# Fitting a helical minibinder to a cyanovirin-N domain

The target is a cyanovirin-N domain-containing protein from Aspergillus. Its binding site combines strands rich in arginine and threonine with loops that carry acidic residues, a proline and a tryptophan.

Target sequence: MSFHTSVNNLHINTRPGHTVLEGTTHDERGLEINSQILLDDYIGNSNGRFVWGGRNFSRSADKDTMTLRRTQHGAILRAPLLKDDETWTENQRINLSERIANVDGKLRVV

The binder has 88 residues and meets this surface with helices 3 and 4.

Starting binder: DLEKLRKKYLKEVEKLLKKLKKLSEKTKEEVKEEVKEAFEEVEDPKELQDLYIEIEHSLIFFIKRSPNDPNLDEKVSNAIKSIIADFN

Folding the sequences together gives this model.
Amino acid sequence: MSFHTSVNNLHINTRPGHTVLEGTTHDERGLEINSQILLDDYIGNSNGRFVWGGRNFSRSADKDTMTLRRTQHGAILRAPLLKDDETWTENQRINLSERIANVDGKLRVV
Amino acid sequence: DLEKLRKKYLKEVEKLLKKLKKLSEKTKEEVKEEVKEAFEEVEDPKELQDLYIEIEHSLIFFIKRSPNDPNLDEKVSNAIKSIIADFN
């Protein structure tokens, strides 16, 4: 099930080295659950490209211009990333709906 | 008022494009027209704001970190096209 249509108030919170995806879901009884996932545990930066299975992409991302936007295609995260030669890319794009799901009201990487 | 928001955001985009002094006038005009057309397709003020913020952030990145990139025209054009392509 695509999580981006089943989660309310989907947003990111950024701090130095950390980007947390947050949202409000509901359990089977309709009770609101706040769910979070630290994206840095699952996403890395490989020479200026987002990669699933990597780590700590936020340490080399331009958090000042990072965006998260819900679209018909998924929850799209965009940010400039630092390459190995220490130059910045323009915005790189990753569709979080590729690997994140709402599992019984909790956000999980699947 | 949706039309006032569209005009407001387009004016702000134009200001940001003017700050990119190495961007050709042809590319500035082409990007402005693409953004205008995209804004006209958006009927929800919140979606319009979200689209504008994404465009704004992309242009601010170029202003801050790549204002003299030798491929600025292509990179700005492609970045804006990518953002617009994700909207309905």

All structures here are computed rather than measured, as is every verdict on whether binding rises, falls or holds. Edits are always to the binder, and each mutant is compared with the parent sequence, the best design up to that point.

## Helix 3 and its neighbors on helix 4

The first edit, p.Phe61Tyr, adds a hydroxyl to a helix 3 ring that rests against the target's Pro80, Trp88, Thr89 and Glu90. Predicted binding gets worse. No reliable bound structure emerges, but a polar group may be hard to accommodate in this patch.

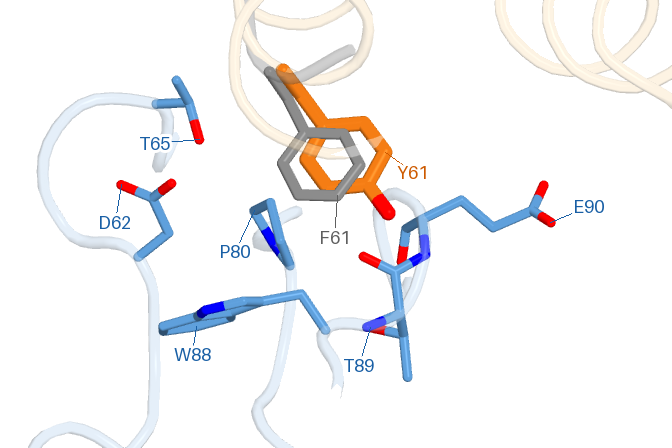
The site of p.Phe61Tyr, with the old side chain gray, the new one orange, and target residues including Pro80 and Trp88 blue. The close-ups each come from a single predicted structure, whose polar contacts are dashed; the text follows the consensus of the predictions, so the two can differ.

The next mutant combines p.Glu54Gln, p.Arg65His and p.Lys75Arg. On helix 3, Glu54 hydrogen-bonds to target Thr67 and forms salt bridges with target Arg69 and Arg78, while Arg65 pairs with target Asp62 and leans on target Trp88. Lys75, on helix 4, touches target Glu90. The modelled interface is plausibly less stable. Its geometry is uncertain, though weakened charge pairing could be responsible.

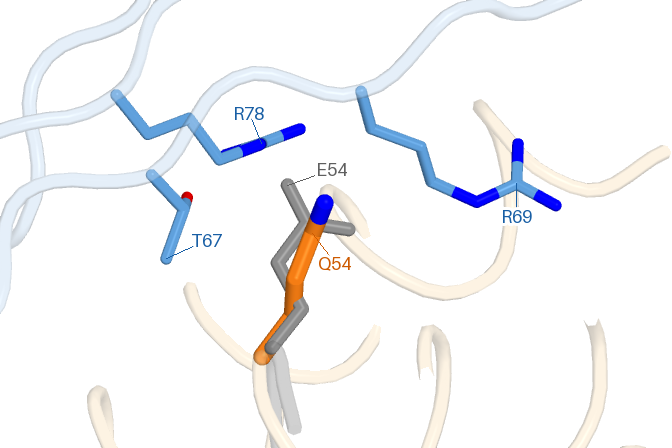
The p.Glu54Gln edit beside target Thr67, Arg69 and Arg78.

Another mutant joins p.Arg65Gln and p.Lys75Leu to p.Ile83Ser. Ile83, on helix 4, lies against target Arg78 and hydrogen-bonds through its backbone to target Arg69. This variant is a worse predicted binder than the parent sequence. It cannot be placed with confidence, and any of the three edits could contribute.

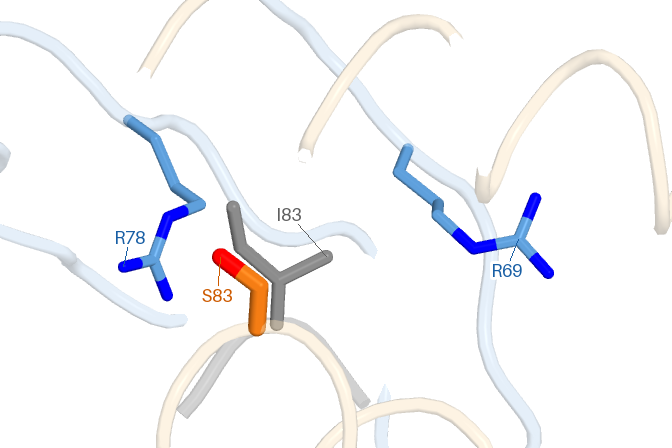
The p.Ile83Ser edit with target Arg69 and Arg78.

On its own, p.Lys75Ile replaces the lysine that touches target Glu90. With it, the binder is expected to grip about the same, and the parent sequence stays. Ile75 makes no lasting target contact, while binder Asp86 settles against target Arg93. The lysine seems dispensable in this background.

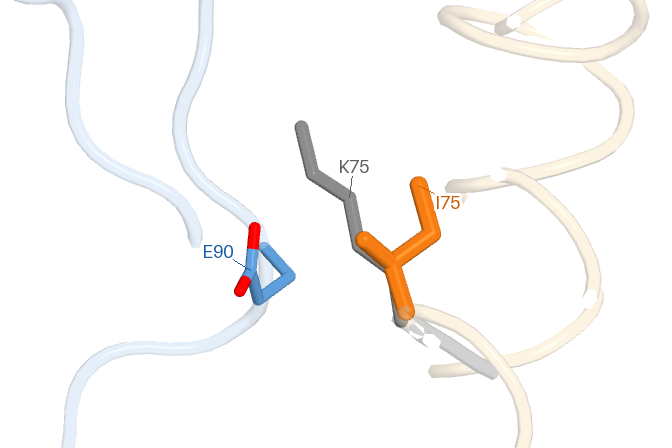
The p.Lys75Ile edit near target Glu90.

The combination of p.Glu54Gln, p.Arg65Asn and p.Lys75Asn puts neutral amides where charges face the target's arginines, Asp62 and Glu90. Applied to the parent sequence, it is predicted to disfavor binding. There is no dependable structure, but since position 75 tolerates losing its charge, the other two edits are likelier causes.

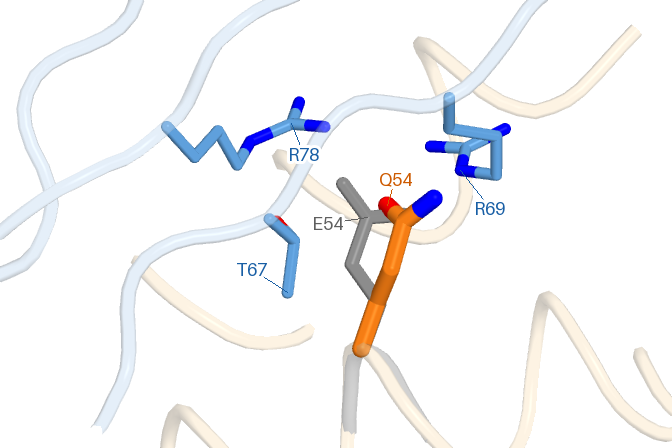
The p.Glu54Gln edit laid onto the earlier design's pose, with target Thr67, Arg69 and Arg78.

Next come p.Phe62Tyr, p.Arg65Asp and p.Lys75Met. The binder's Phe62 and Lys75 both touch target Glu90, and its Arg65 pairs with target Asp62. This form is computed to grip less tightly and finds no convincing placement. Repulsion between the new aspartate and target Asp62 is a reasonable guess, although that edit is not isolated.

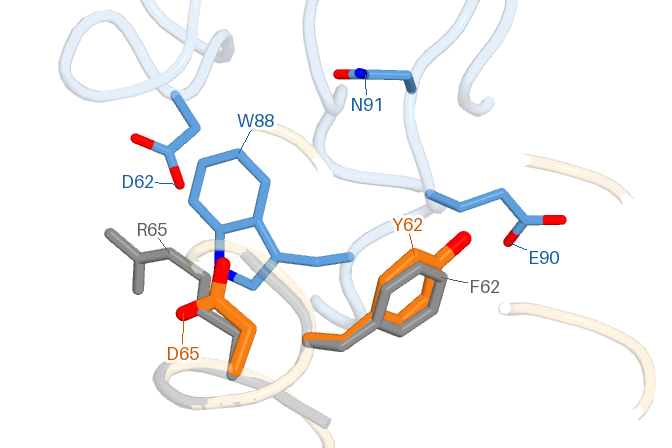
The p.Arg65Asp and p.Phe62Tyr edits laid onto the earlier design's pose, near target Asp62, Trp88 and Glu90.

The edit p.Phe61Ile swaps the ring beside target Pro80 and Trp88 for a smaller, branched hydrocarbon. Here, predicted binding stays where it was, and the edit is not kept. Ile61 touches target Pro80, Glu90 and Asn91. Binder Asp50 gains a salt bridge to target Arg69, while binder Lys64 loses its bridge to target Asp64, and packing on target Thr67 is lost. A ring appears optional if the side chain stays nonpolar.

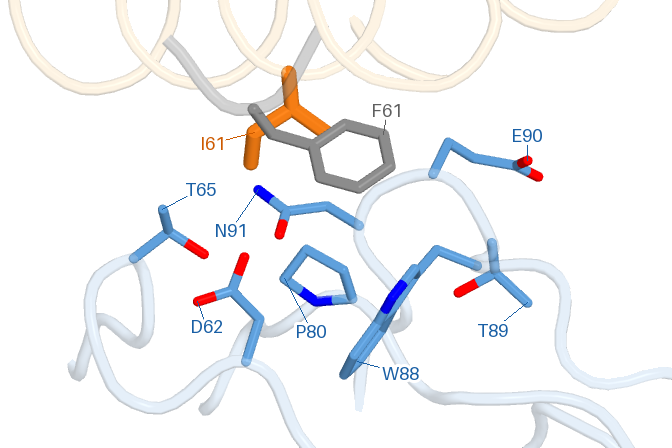
The p.Phe61Ile edit among target Pro80, Trp88, Glu90 and Asn91.

## Facing the strand arginines

With p.Ile83Gln, a polar amide replaces the hydrocarbon lying against target Arg78. The computed interface is plausibly less stable, and no trustworthy pose results. Glutamine could still make the backbone hydrogen bond to target Arg69, so the loss probably involves nonpolar packing along Arg78.

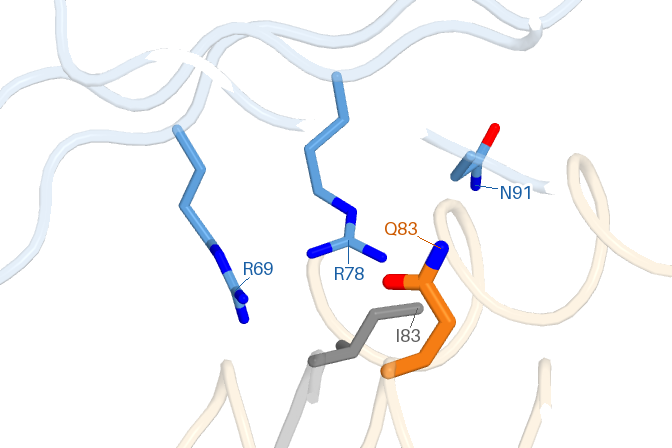
The p.Ile83Gln edit with target Arg69, Arg78 and Asn91.

The edit p.Glu54Asp shortens the acid that reaches target Thr67, Arg69 and Arg78. This mutant is a better predicted binder and becomes the parent sequence. Asp54 retains only the salt bridge to target Arg69, so the contacts do not explain the gain. Perhaps a shorter side chain gives up less freedom on binding.

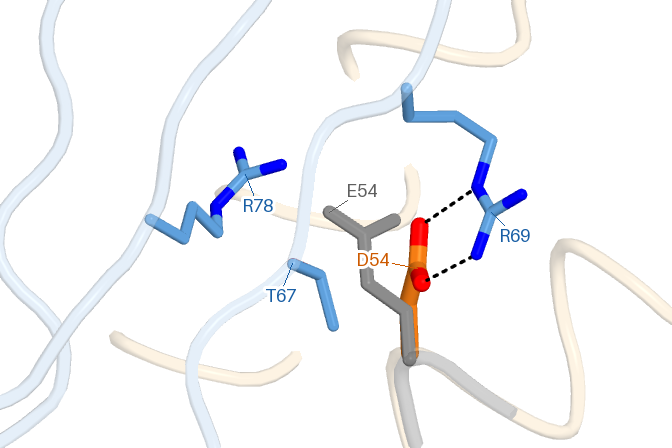
The p.Glu54Asp edit facing target Thr67, Arg69 and Arg78.

The following mutant combines the reversal p.Asp54Glu with p.Ser58Phe and p.Asp86Tyr. Binder Asp54 pairs with target Arg69, and binder Ser58 grazes target Asn91. Asp86, on helix 4, touches target Thr71 and bridges to target Arg78 and Arg93. With these edits, the modelled grip is far worse, and the pose is unresolved. Lost salt bridges and added bulk may compound the return to glutamate.

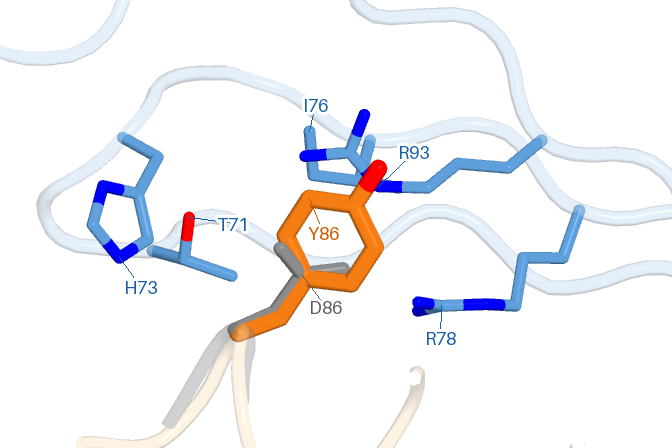
The p.Asp86Tyr edit laid onto the earlier design's pose, near target Thr71, Arg78 and Arg93.

## Along the tryptophan loop

The edit p.Phe61Trp enlarges the ring that meets target Pro80, Trp88, Thr89 and Glu90. Applied to the parent sequence, it is expected to disfavor binding. Trp61 keeps those neighbors, adds target Asp62 and hydrogen-bonds to the backbone of target Thr89, so the contacts alone do not account for the decline. Taken with tyrosine and isoleucine, it suggests a preference for a fully nonpolar side chain no larger than phenylalanine.

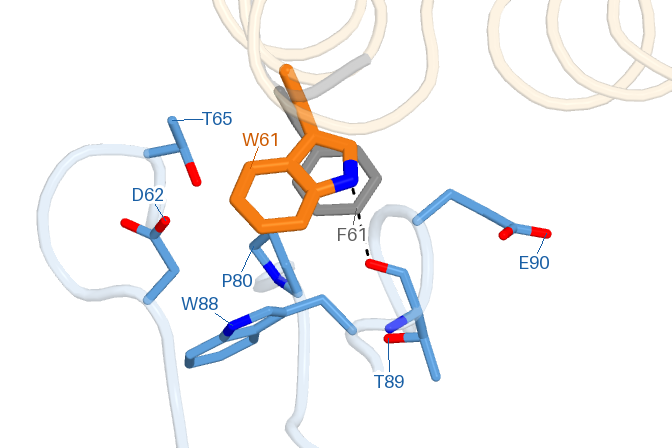
The p.Phe61Trp edit among target Asp62, Pro80, Trp88 and Thr89.

In p.Arg65Tyr, a neutral ring replaces the arginine that spans target Asp62 and Trp88. This form is predicted to grip less tightly. Tyr65 still meets Trp88, but the salt bridge disappears and binder Lys75 leaves target Glu90. New hydrogen bonds from the binder's Asp50 and His57 to the target's Arg69 and Thr65, respectively, apparently fail to compensate.

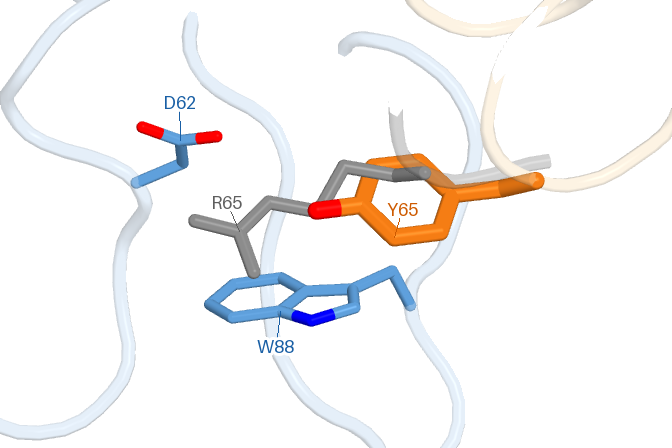
The p.Arg65Tyr edit beside target Asp62 and Trp88.

On helix 4, p.Ala79Ser adds a hydroxyl to a residue with no persistent target contact. Now predicted binding gets far better, and the edit joins the parent sequence. Ser79 only brushes target Glu90 and Asn91. Binder Lys75 gains a hydrogen bond to the backbone of target Trp88, and binder Phe61 trades the target's Thr89 and Glu90 for its Asp62. The benefit may come from a subtle reseating of the helices, since serine's own contacts hardly explain it.

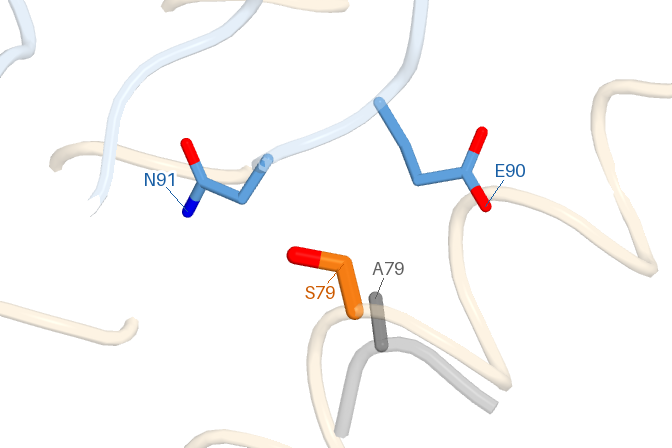
The p.Ala79Ser edit near target Glu90 and Asn91.

## Across the helices and the connecting loop

Another mutant carries p.Glu34Ala, p.His57Lys and p.Ser58Ala. Glu34, on helix 2, has no regular target partner. On helix 3, His57 rests on target Thr65 and Thr67, and Ser58 skims target Asn91. The modelled interface is plausibly more stable, and all three edits are carried forward. Lys57 and Ala58 keep the same neighbors, and Ala34 remains unengaged. The new residues generally favor helices, which may help, but none can be credited individually.

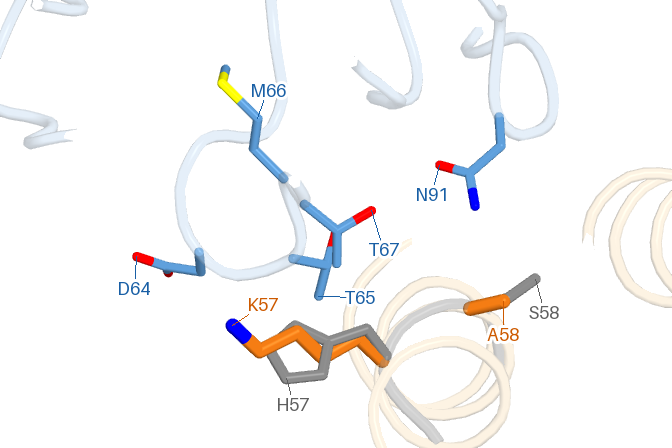
The p.His57Lys and p.Ser58Ala edits with target Thr65, Thr67 and Asn91.

Next, p.Ala38Ile accompanies p.Phe61Tyr and p.Asp86Lys. Ala38, on helix 2, makes no sustained target contact. Binder Phe61 now touches target Asp62, Thr65, Pro80 and Trp88, and binder Asp86 pairs with target Arg78 and Arg93. This variant is a far worse predicted binder, with no credible bound arrangement. Lysine probably repels the arginines, and Tyr61 has already fared poorly alone, but their shares cannot be separated.

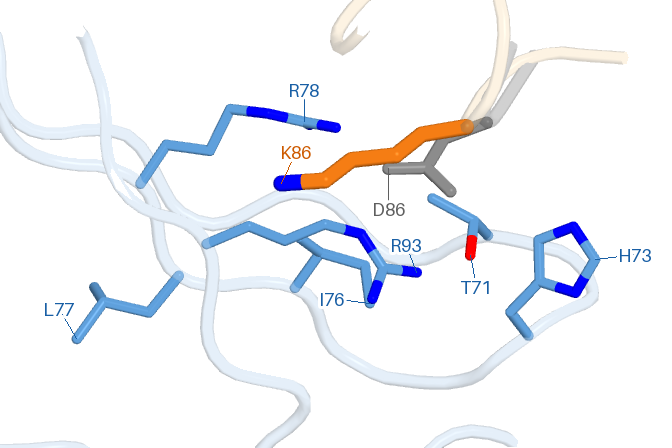
The p.Asp86Lys edit laid onto the earlier design's pose, near target Thr71, Arg78 and Arg93.

In the loop after helix 3, p.Ser66Met lengthens a residue that just reaches target Trp88. With it, the computed grip is about the same, and the parent sequence is retained. Met66 lightly touches target Trp88, Thr89 and Glu90, while binder Lys75 loses its hydrogen bond to the Trp88 backbone. Such glancing contacts seem to add little.

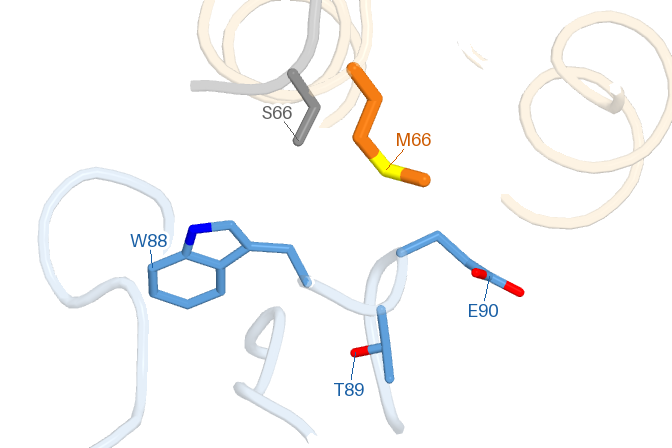
The p.Ser66Met edit beside target Trp88, Thr89 and Glu90.

The edit p.Arg65Tyr returns in the updated parent sequence, where the arginine still engages target Asp62 and Trp88. It is again predicted to disfavor binding. Tyr65 touches both and hydrogen-bonds to Asp62. Binder Phe61 shifts back toward target Thr89 and Glu90, binder Lys64 bridges to target Asp64, and binder Lys75 loses its bond to target Trp88. A neutral hydrogen bond seems a poor substitute for the charge pair.

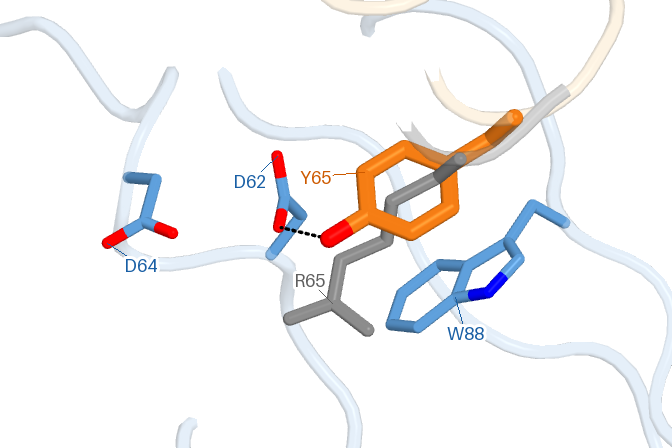
The p.Arg65Tyr edit with target Asp62, Asp64 and Trp88.

## The whole interface

The best design carries p.Glu34Ala, p.Glu54Asp, p.His57Lys, p.Ser58Ala and p.Ala79Ser. It is predicted to bind far better than the starting design, and its interface is modelled with confidence.

Final binder: DLEKLRKKYLKEVEKLLKKLKKLSEKTKEEVKEAVKEAFEEVEDPKELQDLYIDIEKALIFFIKRSPNDPNLDEKVSNSIKSIIADFN

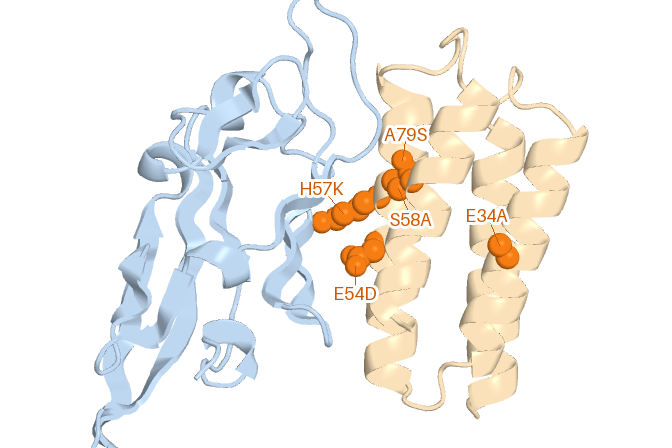
The final complex, with the target pale blue, the binder pale orange and side chains that differ from the start as orange spheres.

The predictions favor a binder that answers the strand arginines with acids: Asp50 and Asp54 for target Arg69, and Asp86 for target Arg78 and Arg93. Around those salt bridges, the binder's nonpolar Ile83 and Phe87 lie against target Arg78 and Arg69, respectively, and its Ser82 hydrogen-bonds to Arg78.

Toward the loops, they favor a positive Arg65 for target Asp62 and Trp88, a moderately sized nonpolar residue at binder position 61 beside target Pro80, and serine over alanine at binder position 79. The binder's Ala34, Lys57 and Ala58 are supported only as a set, while its positions 66 and 75 show some tolerance.

The single edits argue against tyrosine or tryptophan at binder position 61, tyrosine at 65 and glutamine at 83. The combined mutants suggest, less directly, that removing the negative charge at 54 or 86 also weakens predicted binding.